User: The target is dephospho-CoA kinase from a Candidatus Moranbacteria bacterium.

Target sequence: MYKEKIVIGLVGETGSGKDTVAHYLKRRYDVDLLRFSRPLKKTLELFFDQSSKEDQAWLYDVFKERFGEDVLHRGVVQYVAHHNGIMAINGMRMMMDLEFIRSFENSYIMYITAQQKLRWQRVTSRGEKSDDDQTFDEFKKFESTAETEKAIPKIGADADFVIKNEGSMDDLLWQVDDAMKAILKKHR

Starting nanobody, numbered sequentially: QVQLQESGGGLVQAGGSLRLSCAASGITFRRSYLAWYRQTPGKQRERIAIIFSSGSTNYVDSVKGRFTISRDDAKNTMYLQMNSLIPEDTAVYYCNLRRYTFAGLLEFWGRGTQVTVSS

Computed backbone of the complex, before any changes:
């Protein structure tokens, strides 16, 4: 069977369940998962047995200063060019990430979201972040001002599919299945 | 055949202005990143401005506030407005088009245009 390449950009606020959706896509649909940071990780692994997130962030700052803030797109496109099937790219945080995904003819944006207060409640439960005592007002301010967070709703406004994670797991996964049915039907 | 052609370079006194143009043939700007680079002898080519298909822009600090990149996709032409020029802006200026595709990166360069800023 002939399969076209498909790129899905995954975007979602903190506490939206975006990683749950990403893992479901891999398990159910055999989607390749990647992050925009993959080229940094692979670069560090040429020299070291492991790479920390701190080292990856440092390397990004070095690359950004020399090559521009969009440098990771150059590395991600190499993976896309050498692989077939459906690829989901996680970690969209800037408007230029949306432009990168839209550069591909067979591309889709999947926005996973939920009510802000519900997301705050999920984040302040144990195990996700070190901000267990963050107030809802502090959470709101962080999301509206932080460079890594404030563009997410703008990217989501352009999404092809909006997945609202506000109910059961079955309801979440049914919405994902519905979006994937629409995508796969267009490329049969 | 894809070609990018710069125009508008030349000699200008410090404090003056120039407007560079880059016209494309054989390719449209659809889904493309457009940028201006410059190069002085003995140095690496430097990207000084980029404009995305959305119209969003970024600049290096040395030109921010003085230079403005713009695009006219209907005319298939990109521009660089250069104001408050200083001798350090003397360089060959190149236009660049990039497009990310399922086959990889497509990238094209203009031949360059000389800008000389006299003191």
């Amino acid at each position: 069977m002939y399969k076209e390449k498909i790129v899905i950009g995954l975007v979602g606020e903190t506490g939206s369940g975006k990683d749950t959706v990403a893992h479901y896509l891999k398990r159910r649909y055999d989607v390749d998962l990647l992050r925009f940071s993959r080229p940094l990780k692979k670069t560090l692994e040429l020299f070291f047995d492991q790479s920390s997130k701190e080292d990856q962030a440092w390397l990004y700052d070095v690359f950004k200063e020399r090559f521009g803030e969009d440098v990771l797109h150059r590395g991600v496109v190499q993976y896309v060019a050498h692989h077939n099937g459906i690829m989901a790219i996680n970690g969209m945080r800037m408007m230029m990430d949306l432009e990168f995904i839209r550069s591909f003819e067979n591309s889709y944006i999947m926005y996973i979201t939920a009510q802000q207060k519900l997301r705050w409640q999920r984040v302040t439960s144990r195990g996700e972040k070190s901000d267990d005592d963050q107030t809802f007002d502090e959470f709101k301010k962080f999301e509206s001002t932080a460079e890594t967070e404030k563009a997410i709703p703008k990217i989501g406004a352009d999404a092809d599919f909006v997945i609202k994670n506000e109910g059961s797991m079955d309801d979440l996964l049914w919405q994902v299945d519905d979006a994937m049915k629409a995508i796969l039907k267009k490329h049969r | 055949q894809v070609q990018l052609q710069e125009s508008g370079g030349g000699l200008v006194q410090a404090g003056g202005s120039l407007r560079l143009s880059c016209a494309a043939s054989g390719i449209t700007f659809r889904r493309s990143y457009l940028a201006w680079y410059r190069q002085t002898p003995g140095k690496q080519r430097e990207r000084i401005a980029i404009i995305f298909s959305s119209g969003s822009t970024n600049y290096v600090d040395s030109v921010k506030g003085r230079f403005t990149i713009s695009r006219d996709d209907a005319k298939n032409t990109m521009y660089l407005q250069m104001n408050s020029l200083i001798p350090e802006d003397t360089a060959v200026y190149y236009c660049n088009l990039r497009r990310y595709t399922f086959a990889g990166l497509l990238e094209f360069w203009g031949r360059g245009t000389q800008v000389t800023v006299s003191s």

All structures and binding outcomes here come from computation, not laboratory measurement.

Does Y100->R bind better or worse than the starting design? This CDR3 tyrosine rests against target H73, R74, V77 and F100.

Model: Far worse, by prediction, with no reliable pose. Arginine probably suits this partly hydrophobic patch poorly, and brings positive charge near target R74.

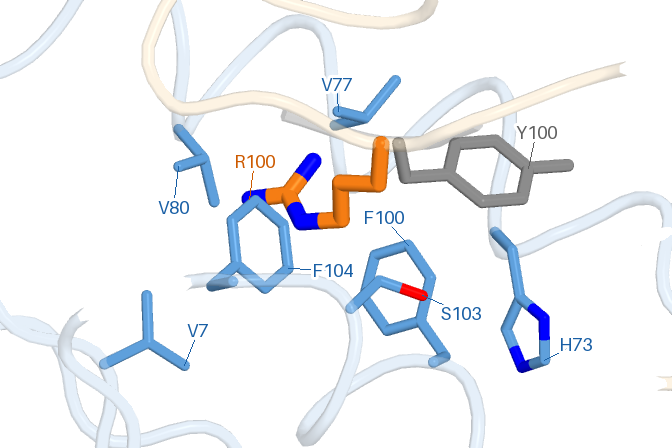
Y100->R overlaid on the earlier pose near target H73, V77 and F100, with the old side chain gray, the new one orange and target residues blue. Only one of the repeated predictions is pictured each time, with dashes for its possible hydrogen bonds; the discussion ignores those that don't recur across predictions.

User: Predict the effect of Y100->N with G104->N. The glycine, also in CDR3, grazes target V77 and A81.

Model: Probably much weaker engagement, and the binder cannot be placed confidently. Losing the ring or crowding the glycine's spot could each explain it.

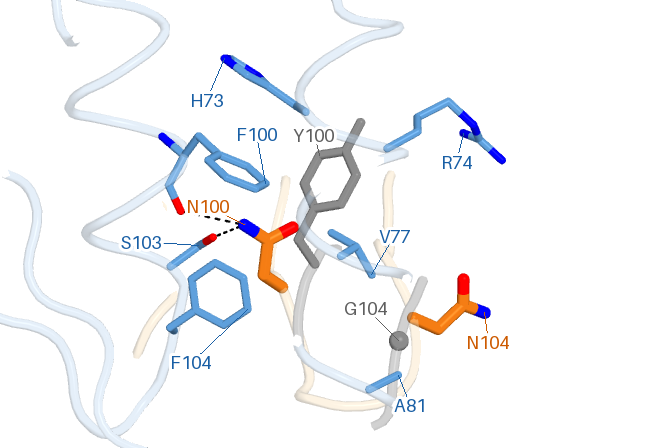
Y100->N and G104->N near target H73, R74, V77 and A81.

User: Is S53->R likely to reinforce the interaction? This CDR2 serine only brushes target E99.

Model: No, it is predicted to undermine it. The arginine forms a salt bridge with E99 but lies against the target's positive R102, and binder R30 loses its salt bridge to target E105. Those costs may outweigh the gain.

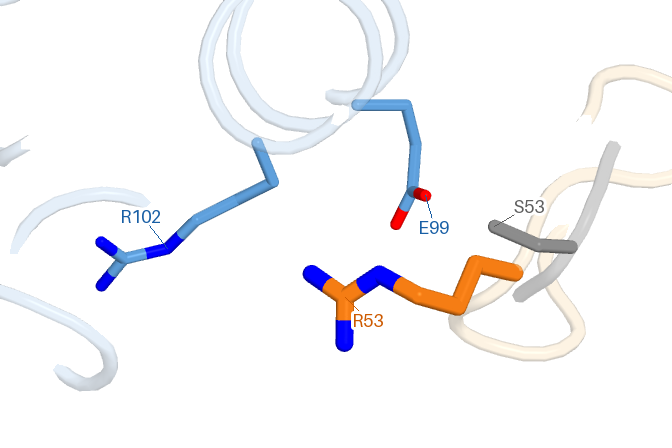
S53->R near target E99 and R102.

User: Does R31->N with Y100->M sacrifice binding strength? R31, in CDR1, pairs with target E105, touches S103 and hydrogen-bonds to the target's R102 backbone.

Model: Yes, predicted strength falls sharply, leaving no dependable pose. Methionine may be a poor substitute for the ring, but the R31 change could also be responsible.

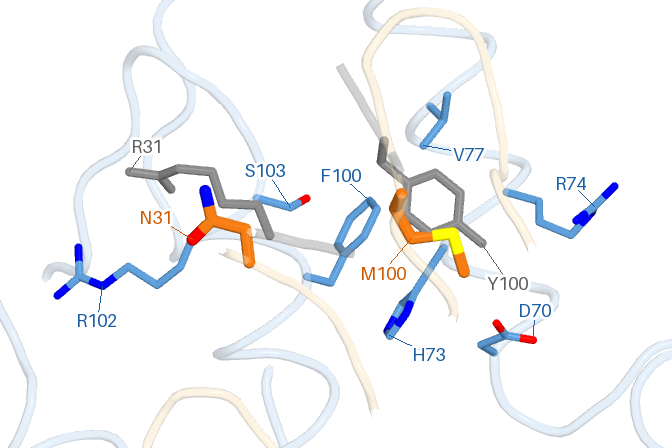
R31->N and Y100->M near target H73, V77, F100 and R102.

User: Would R31->Y with N58->R bind better or worse? N58, in CDR2, hydrogen-bonds to target E69.

Model: Far worse in the prediction, with no settled pose. Tyrosine cannot keep R31's salt bridge, though the two swaps' effects cannot be separated.

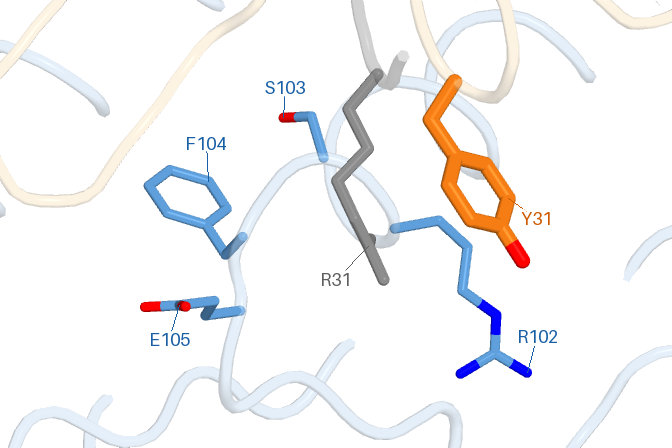
R31->Y near target R102, S103 and E105.

User: What should Y33->A with I50->V do? Y33, in CDR1, lightly touches several target residues, including M96, E99 and F100. I50, in CDR2, grazes target D70.

Model: Engagement is probably much weaker, and the pose is uncertain. Both swaps shrink side chains, perhaps leaving a gap or loosening the loops.

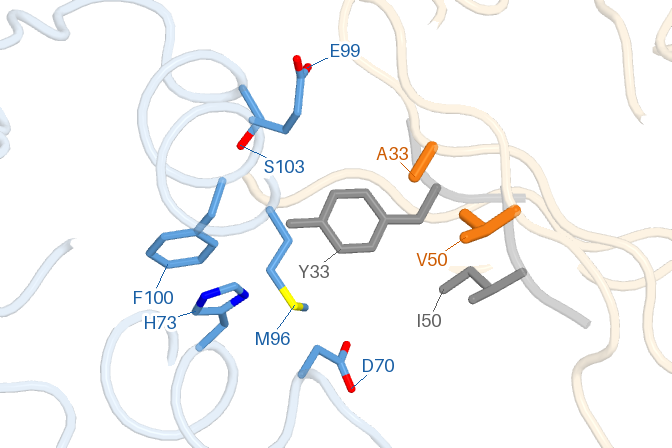
Y33->A and I50->V near target D70, M96, E99 and F100.

User: Is F102->D likely to reinforce binding? This CDR3 ring lies against target K5, I6, V7, V80, F104 and N106, and its backbone hydrogen-bonds to K5.

Model: Yes, it is predicted to, and this becomes the working design. Aspartate touches K5 and hydrogen-bonds to the target's E105 backbone, despite their shared charge. Binder R47 gains a salt bridge to target E69, while R30 loses its own. A short acid may suit the lysine's neighborhood better than a ring.

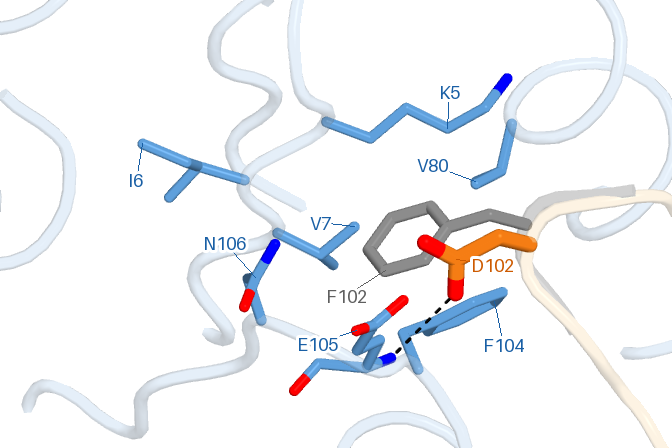
F102->D near target K5, F104 and E105.

User: Does G104->S, beside target V77 and A81, cost the working design strength?

Model: Yes, the predicted loss is large, with no trustworthy pose. There may be no room for a side chain, or the loop may need glycine's flexibility.

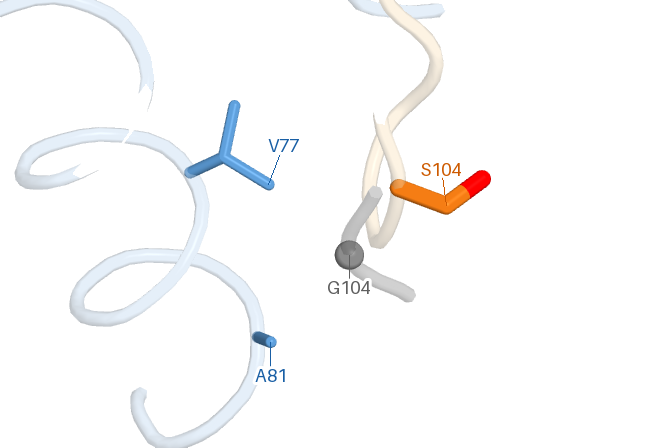
G104->S near target V77 and A81.

User: Is S53->T better or worse? In the working design, the serine hydrogen-bonds to target E99 through both backbone and side chain.

Model: Neither; predicted binding is about the same, so serine stays. Threonine keeps only the backbone bond, suggesting that the serine's hydroxyl adds little.

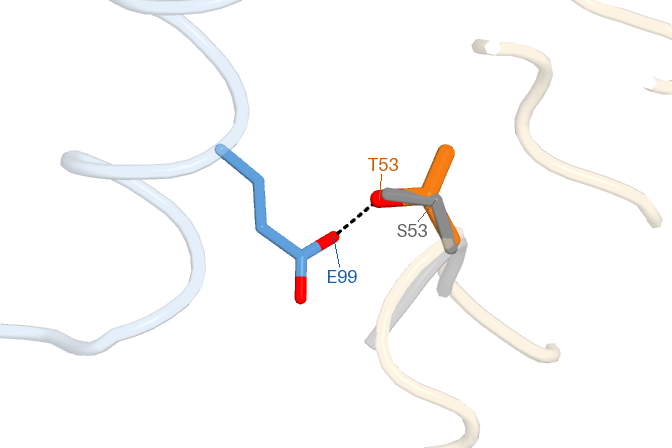
S53->T near target E99.

User: Predict the consequence of S54->K. This CDR2 serine also bonds to target E99 through backbone and side chain.

Model: Probably much weaker engagement. Lysine keeps the backbone bond and reaches target D158 for a salt bridge, but approaches the target's R102. Repulsion and the lost hydroxyl bond may cost more than the bridge returns.

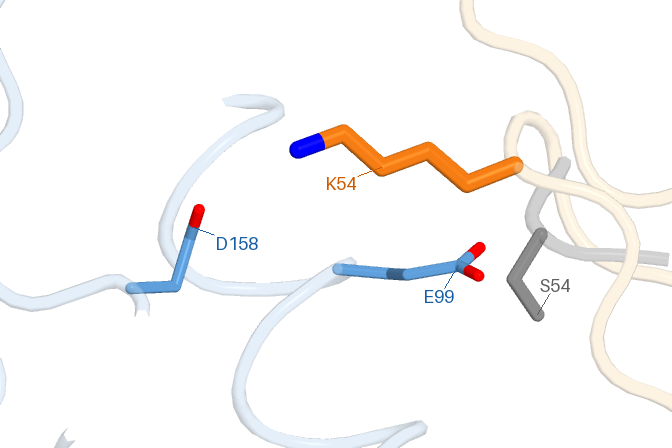
S54->K near target E99 and D158.

User: Would D102->Q reinforce the interaction? The aspartate touches target K5 and bonds to the E105 backbone.

Model: No, the prediction is far worse. Glutamine touches target K5 and F104 and bonds to the N106 backbone instead. Since aspartate also beats phenylalanine, its short reach or negative charge probably matters.

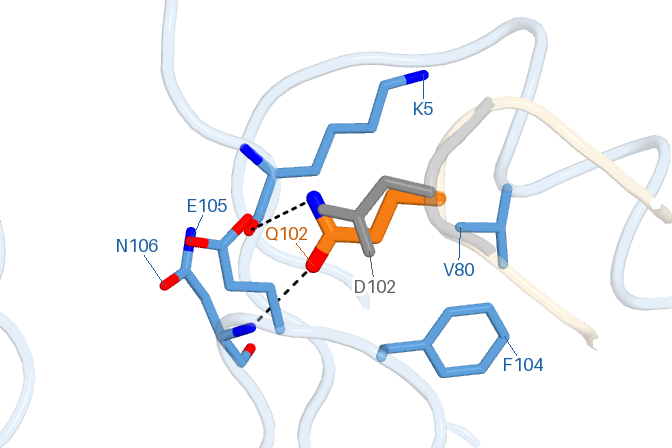
D102->Q near target K5, F104, E105 and N106.

User: Does R98->F sacrifice strength? This CDR3 arginine forms a salt bridge with target D70 and lies against target R74.

Model: No, predicted strength improves, and the swap joins the working design. Phenylalanine only skims D70 and R74, and binder R47 loses its bridge to E69. Relief from repulsion by R74 plausibly outweighs the lost pairings.

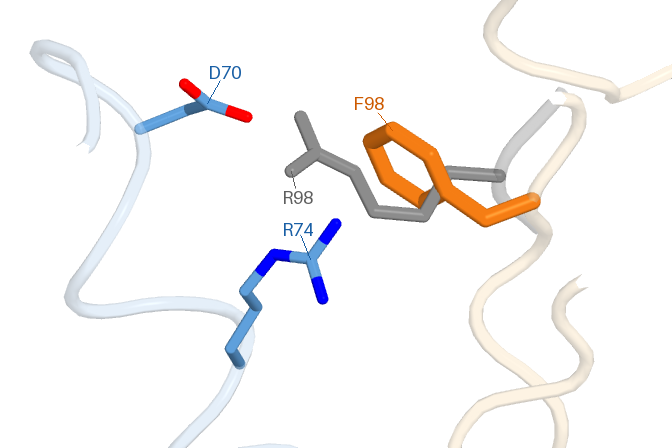
R98->F near target D70 and R74.

User: Would Y33->K bind better or worse? The tyrosine now rests on target E99.

Model: Worse; predicted binding drops. Lysine holds no lasting target contact despite the nearby acid, so the ring's shape seems more useful than a positive charge.

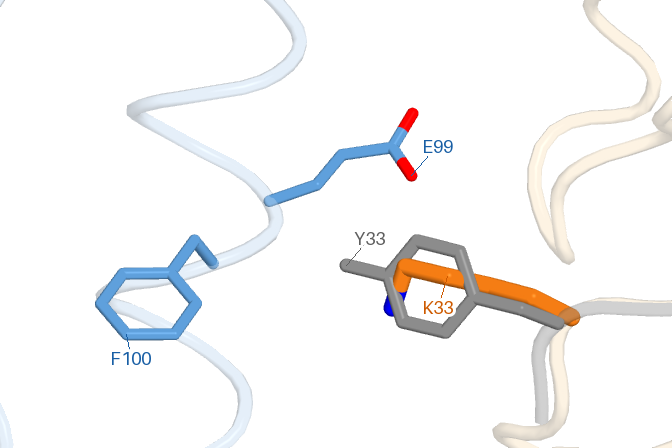
Y33->K near target E99 and F100.

User: What do you expect from S53->R with N58->L? The serine bonds to target E99, the asparagine to target E69.

Model: Probably stronger engagement, and both swaps are carried forward. R53 lies along E99 and hydrogen-bonds to its backbone and to target S103. L58 just brushes target E69, D70 and M96. Binder Y33 gains a bond to E99, while D102 stops resting against K5. Arginine alone hurt the starting design, so its benefit may depend on leucine or the intervening swaps, or leucine may supply the gain.

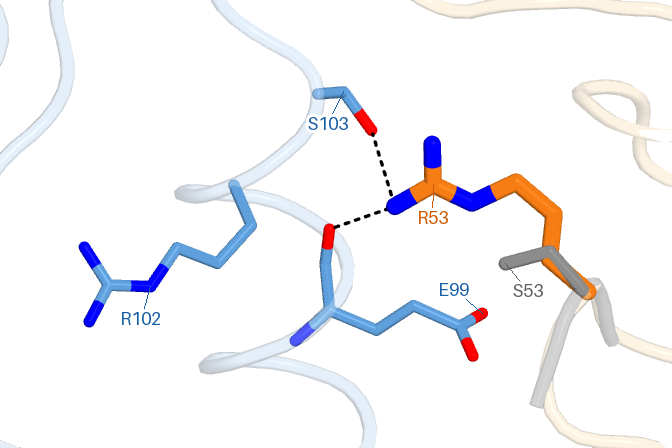
S53->R near target E99, R102 and S103.

User: Is R53->E likely to reinforce binding, in place of those contacts with target E99 and S103?

Model: No, it likely undermines the modelled interaction. Glutamate makes only a bond from its backbone to E99, and binder Y33's bond to E99 and F52's contact with target D70 disappear. An acid probably sits poorly beside E99.

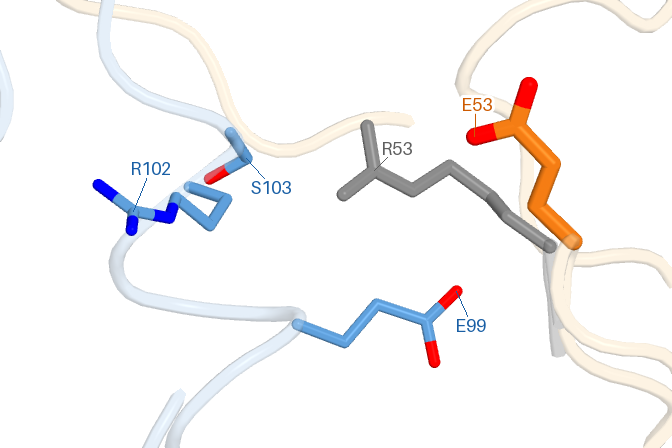
R53->E near target E99, R102 and S103.

User: Does S54->Y with F98->L sacrifice strength? The serine bonds twice to target E99, and the phenylalanine skims target D70 and R74.

Model: Yes, predicted strength drops. Y54 rests on E99 without either bond, L98 only grazes R74, and binder Y33 loses its E99 bond. Disrupted bonding around E99 is a plausible cause, though leucine may contribute.

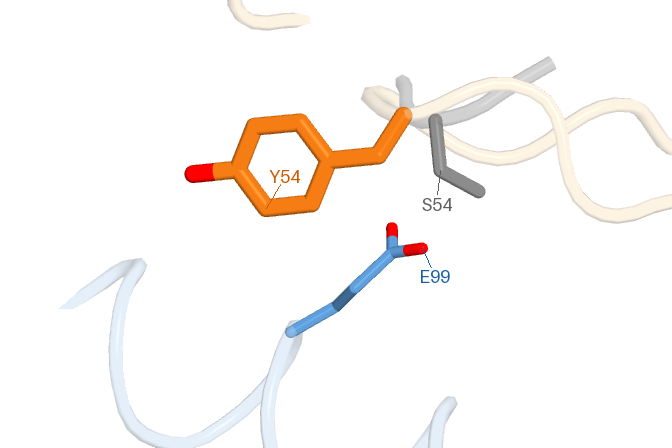
S54->Y near target E99.

User: Which design is best overall, and what does this target want?

Model: The design with S53->R, N58->L, R98->F and F102->D is predicted to bind far better than the start, with a confidently modelled interface.

Final sequence: QVQLQESGGGLVQAGGSLRLSCAASGITFRRSYLAWYRQTPGKQRERIAIIFRSGSTLYVDSVKGRFTISRDDAKNTMYLQMNSLIPEDTAVYYCNLFRYTDAGLLEFWGRGTQVTVSS

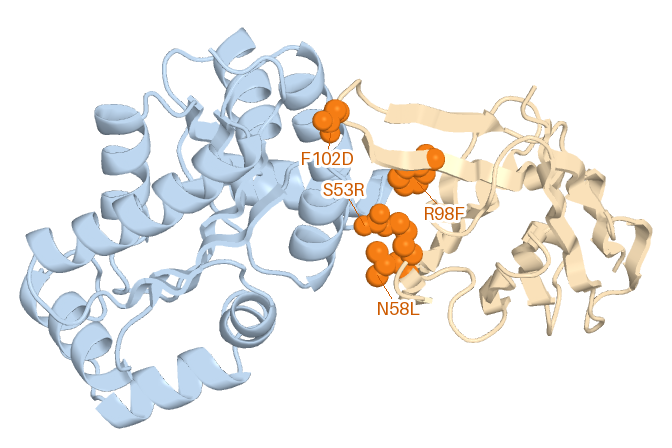
The final complex, with the target pale blue, the binder pale orange and the changed side chains as orange spheres.

In CDR3, the predictions favor tyrosine at 100 against target H73, R74, V77 and F100, aspartate at 102 near target K5, and glycine at 104. They prefer uncharged phenylalanine to arginine at 98, beside target R74, which pairs with binder E107.

Target E99 is the other focus, held by the binder's aromatic Y33 and F52, its small, polar S54, and R53, which is favored in the design that also has L58. From the framework, Q44 hydrogen-bonds to target R66 and R47 pairs with target D70.

The predictions argue against replacing Y100, enlarging G104 or S54, and using glutamine at 102, lysine at 33 or glutamate at 53. They also suggest caution with positive charge near the target's R74 and R102, even when it brings a salt bridge.